# A nanobody against an aminoglycoside acetyltransferase

The site on aminoglycoside N(6')-acetyltransferase type 1 posed a problem of mixed chemistry. Nonpolar side chains lay among acidic and basic ones, so a binder had to cover greasy surface while leaving nearby charges paired or in water. All structures and binding outcomes here were computed, and none was checked by experiment.

Target sequence: MQIRATADGHDRDWLALRRAFIPELNSREHAAILRQFMAESAGFQAFVAHADDGQAMGFAEVSVRTDYVNGCEFRPALYLEGIYVDPGQRGRGVARALCEAAEGWGLEQGCREFASDVHQNDAGSLAAHAALGFEETERVVFFRRPIRQRQGA

Starting nanobody: DVQLVESGGGLVQPGGSLRLSCAYSGSIYGIVSMDWYRQAPGKERELVAGIVLRGIGGADSTNYADSVKGRFTISRDSAKNTVYLQMNSLKPEDTAVYYCNAENRFLGRYRDYWGQGTQVTVSS

Residues are numbered sequentially along each chain, without an antibody numbering scheme. Each step altered the current lead, the best design up to that point.

## CDR1 and CDR2 on the target's helices and loops

The Y29K variant was predicted to lose much of its affinity for the target. In CDR1, Y29 had rested against the target's R18, I22, L25 and I33, and with lysine the complex could not be modelled with confidence. A flexible cation was probably a poor match for a mostly nonpolar patch bordered by arginine.

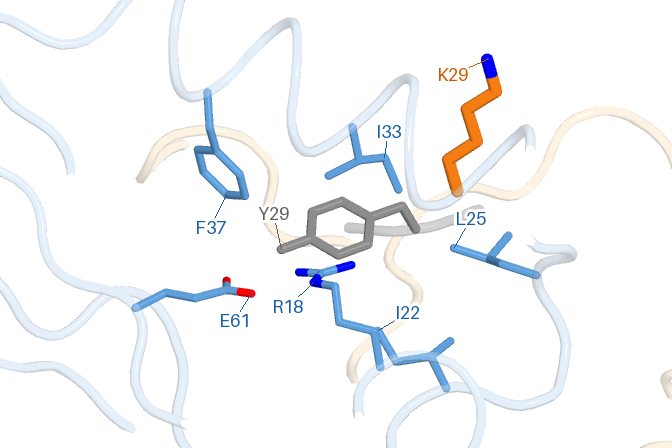
Y29K beside target R18, I22, L25 and I33, with the old side chain gray, the new one orange and target residues blue. In every panel, a dashed line is a polar contact in that particular model; only those that persist from model to model count as bonds in the text.

Once V52Y was made, the predicted interaction was strengthened, and the variant became the current lead. This CDR2 position met the target's H119, N121 and D122 both before and after, while binder I56 lost a backbone hydrogen bond to target S125. Tyrosine may have covered the polar loop more fully than valine, though the contacts alone did not explain the gain.

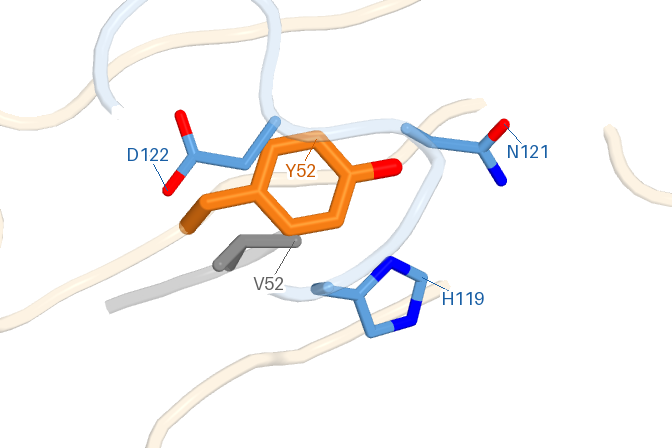
V52Y with target H119, N121 and D122.

One would have expected the variant carrying Y29G and L107R to bind far more weakly than the current lead. Glycine only grazed the CDR1 patch. In CDR3, R107 still lay against target F37 and E40 and formed hydrogen bonds, but it left E81 and brought its charge close to R65. Binder R109 also lost its salt bridge to target E40. Either the missing ring or the repulsion could have been responsible.

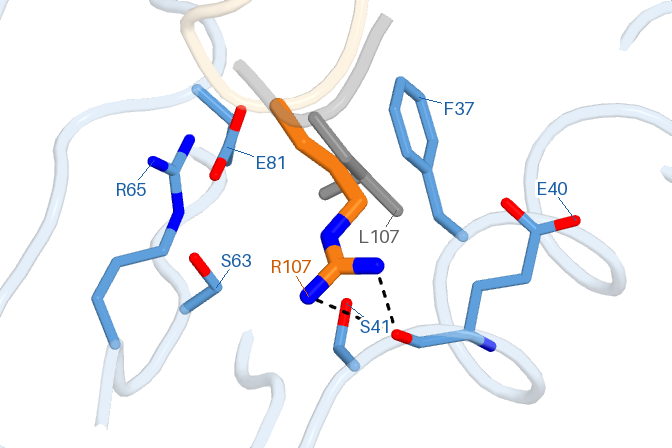
L107R with target F37, E40, R65 and E81.

With S33A and G57D in place, predicted binding was stronger, and both changes were carried forward. CDR1 position 33 only brushed target H119 as either residue. In CDR2, G57 had reached target R90 through a backbone hydrogen bond, whereas aspartate lay against that arginine and formed a salt bridge. The charge pair was the more evident explanation, but neither change was tested alone.

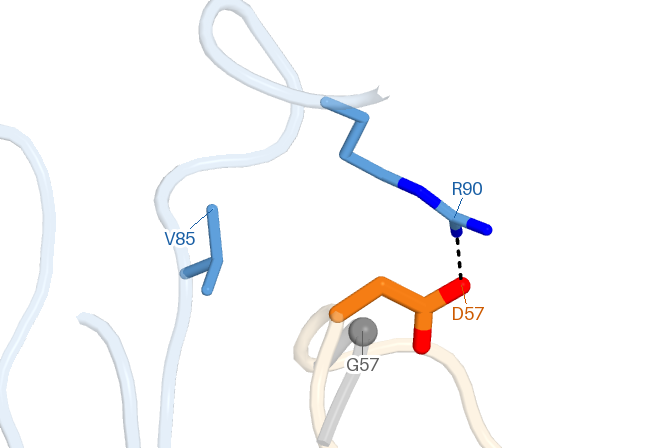
G57D with target V85 and R90.

## CDR3 and CDR2 along the target's strands and flanking surface

When Y110K was introduced, predicted binding was weakened. The CDR3 tyrosine had hydrogen-bonded to target D117, while lysine formed a salt bridge there and leaned on F142. Elsewhere, binder F106 gained contact with target E40, and binder E103 lost a hydrogen bond to H119. The new ion pair may not have repaid the cost of removing a ring and stripping water from two charges.

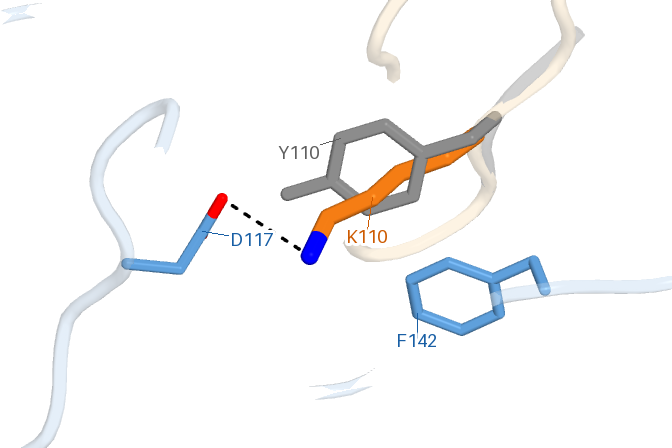
Y110K with target D117 and F142.

Together, I56V and F106K made the nanobody a far worse binder in the prediction. I56 in CDR2 had packed against target I83 and V85, with a hydrogen bond between its backbone and that of V85. Valine touched I83 and A128 but lost that link. In CDR3, lysine abandoned the phenylalanine's contacts with target Q36 and F37 for a hydrogen bond to the E81 backbone, and binder L107 came away from E81. Two nonpolar contacts changed at once, so the loss could not be apportioned.

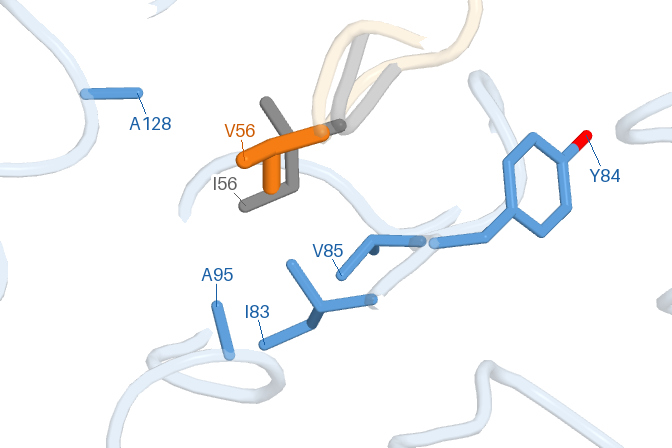
I56V with target I83, V85 and A128.

The variant with Y52F and L107R was predicted to suffer a large drop in affinity. F52 kept the tyrosine's three target partners, but R107 scarcely reached target E40 and R65, giving up the leucine's packing on F37, E40, S41 and E81. Binder S61 lost a hydrogen bond to target D122, R105 lost one to the E81 backbone, and F106 left Q36. L107R had now appeared in two large losses, which made it suspect without clearing Y52F.

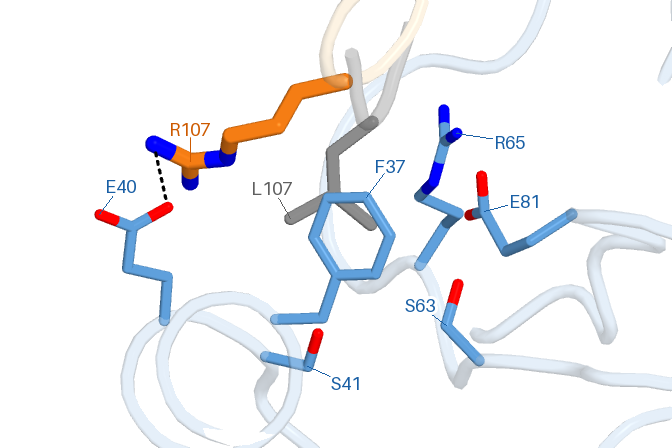
L107R with target F37, E40, S41, R65 and E81.

Once Y110L was made, the modelled interaction was undermined. Leucine lay against target F142 but could not replace the tyrosine's hydrogen bond to D117. Since neither lysine nor leucine had matched tyrosine, a flat aromatic side chain seemed to suit this spot better than an aliphatic one, charged or neutral.

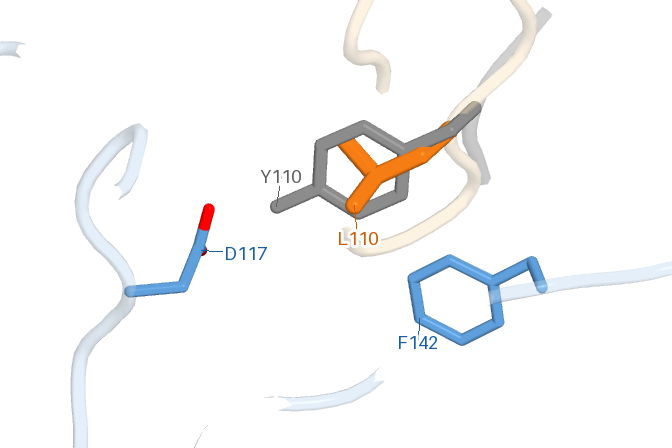
Y110L with target D117 and F142.

The F106I variant was likewise expected to bind more weakly than the current lead. Phenylalanine had covered Q36 and F37 on a target helix, whereas isoleucine made only glancing contact with F37. Hydrophobicity alone was apparently insufficient, and the shorter, branched side chain probably lacked the ring's reach.

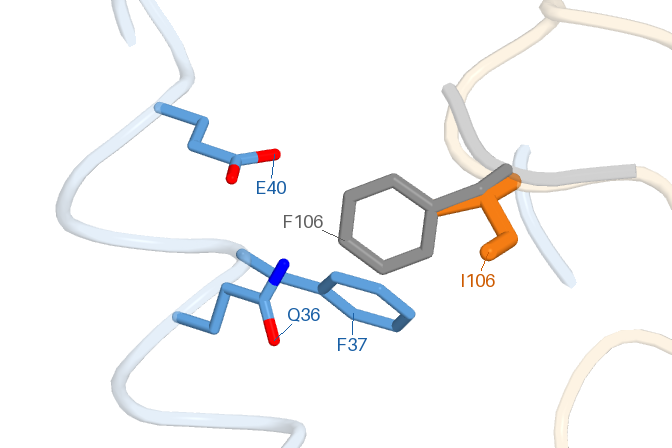
F106I with target Q36, F37 and E40.

## CDR1 and CDR2 at the target's loops

With I28L in place, computed binding was weaker. The CDR1 isoleucine had touched both E24 and L25 of the target, and leucine kept only E24. As the two residues are isomers, the position of the branch presumably determined whether the side chain could meet L25.

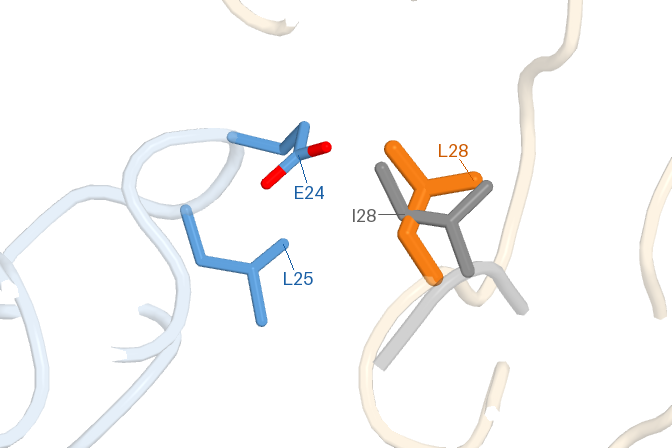
I28L with target E24 and L25.

When Y52W was introduced, predicted binding fell sharply. Tryptophan met the same target residues as tyrosine, H119, N121 and D122, so the contacts offered no explanation. Taken with the earlier gain over valine, the result suggested that a single ring fitted this loop and a fused pair was too bulky or wrongly shaped.

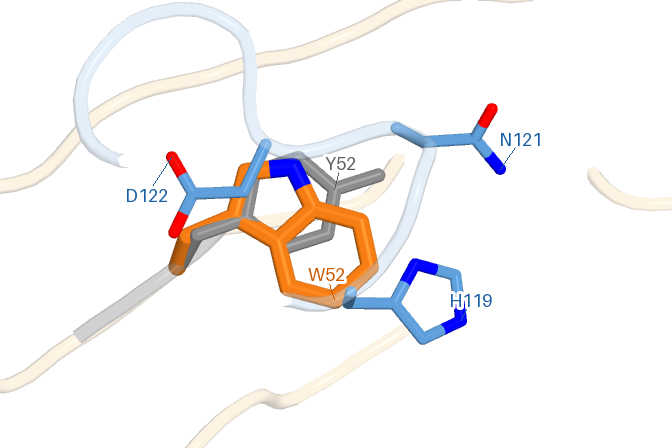
Y52W with target H119, N121 and D122.

G55K made the nanobody bind worse in the prediction. The CDR2 glycine had lightly touched target F21, I83, Y84 and S125. Lysine formed hydrogen bonds to target S116 and the backbones of I83 and D117. Binder I56 gained contacts with target H129 and L132, and binder D112 paired with R144. However, binder R54 lost its salt bridge to target E24, and I56 lost its backbone bond to V85. Making room for a side chain seemed to have shifted the loop off more valuable contacts.

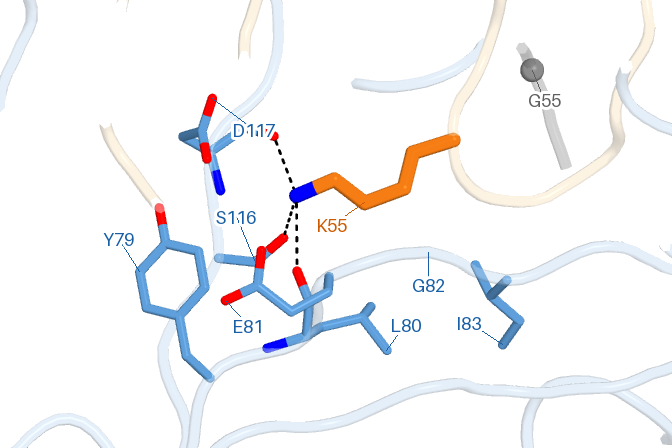
G55K with target E81, I83, S116 and D117.

## CDR3 and the target's aromatic and basic residues

The R111A variant was predicted to keep about the same affinity, and the current lead was retained. The CDR3 arginine had sat near the like charge of target R144, while alanine made no lasting contact. Removing the apparent repulsion achieved little, perhaps because both arginines could stay hydrated.

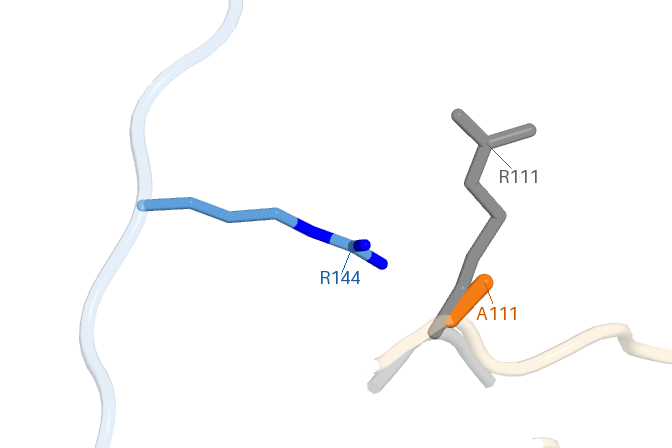
R111A with target R144.

Once Y110F and D112S were made, the predicted interaction was strengthened, and this variant became the current lead. F110 gave up the hydrogen bond to target D117 but packed against both D117 and F142. Position 112, also in CDR3, had no persistent target partner before or after, and framework Y24 gained packing on target E24. The hydroxyl at 110 was thus dispensable in this setting, consistent with the ring being what mattered, although the gain belonged to the pair.

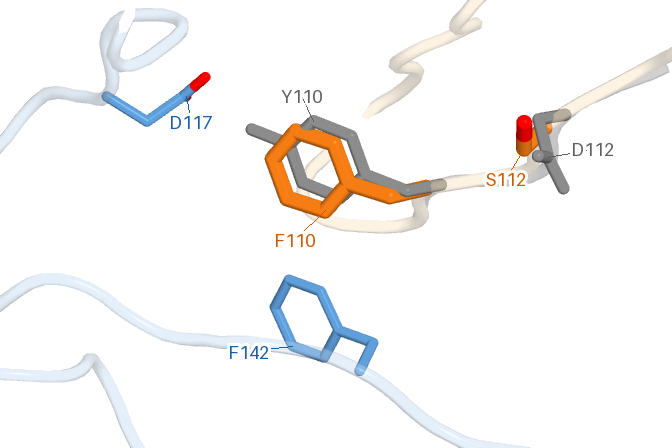
Y110F and D112S with target D117 and F142.

One would have expected the variant with F106L and G108Y to bind far more weakly. Leucine kept target F37 but lost Q36, and the new CDR3 tyrosine pressed on R65, which glycine had hardly touched. Binder R105 now lay near the like charge of R65. In CDR1, I28 lost target L25, and Y29 lost its packing and hydrogen bond with R18. These distant effects suggested a shifted pose, to which either change could have contributed.

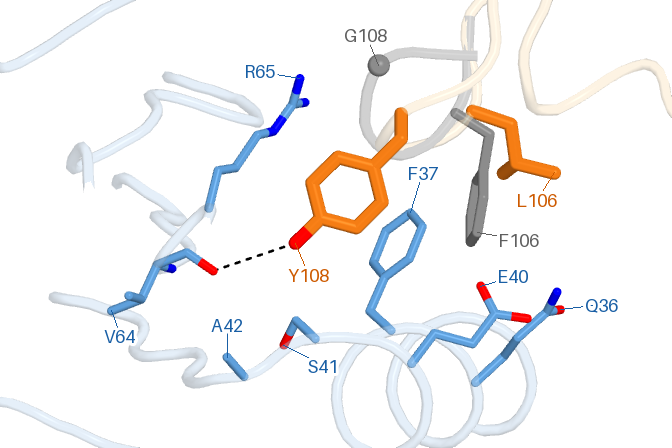
F106L and G108Y with target Q36, F37 and R65.

With I56F and R111Y in place, predicted binding was weaker than for the current lead. F56 kept target I83 and the backbone bond to V85, trading packing on V85 for A128, H129 and L132. Y111 found no stable partner, and binder Y29 lost its hydrogen bond to target R18. Because alanine at 111 had been neutral, the bulkier residue at 56 was the likelier cause, though it was not isolated.

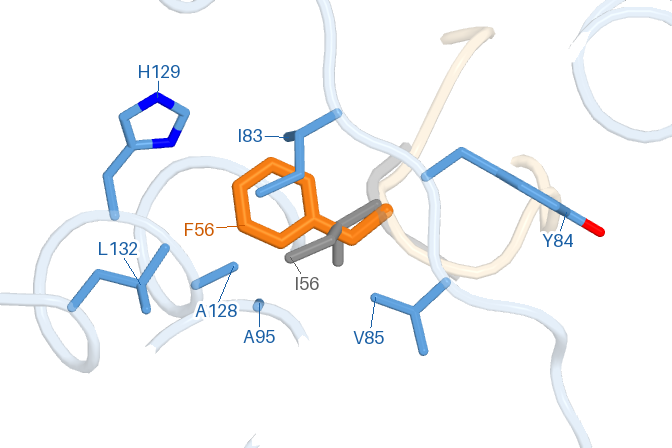
I56F with target I83, V85, A128, H129 and L132.

## The assembled interface

The best design overall carried S33A, V52Y, G57D, Y110F and D112S. It was predicted to bind far better than the starting nanobody, through a confidently modelled interface.

Final nanobody: DVQLVESGGGLVQPGGSLRLSCAYSGSIYGIVAMDWYRQAPGKERELVAGIYLRGIDGADSTNYADSVKGRFTISRDSAKNTVYLQMNSLKPEDTAVYYCNAENRFLGRFRSYWGQGTQVTVSS

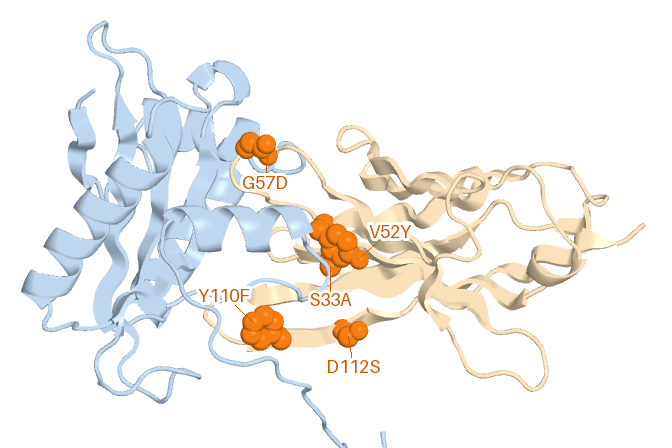
The whole final complex, with the target pale blue, the binder pale orange and side chains that differ from the start as orange spheres.

The predictions favored aromatic rings at four binder positions: tyrosine at 29 on the target's R18, I22, L25 and I33 patch, tyrosine at 52 on the H119 to D122 loop, phenylalanine at 106 on Q36 and F37, and phenylalanine or tyrosine at 110 beside D117 and F142. They also favored isoleucine at 28 against target L25 and glycine at 55. Keeping I56 on target I83 and V85, L107 on F37, and G108 appeared preferable too, though those positions were altered only in pairs.

Around this packing, the favored design matched the target's charges. Binder R54 and R76 paired with target E24, R105 with E81 and D117, R109 with E40, and D57 with R90, while position 111 tolerated alanine. The predictions argued against replacing the rings with lysine or aliphatic residues, enlarging 52 to tryptophan, or placing arginine at 107 near target R65. New hydrogen bonds and salt bridges did not ensure a predicted gain when they came at the expense of established contacts.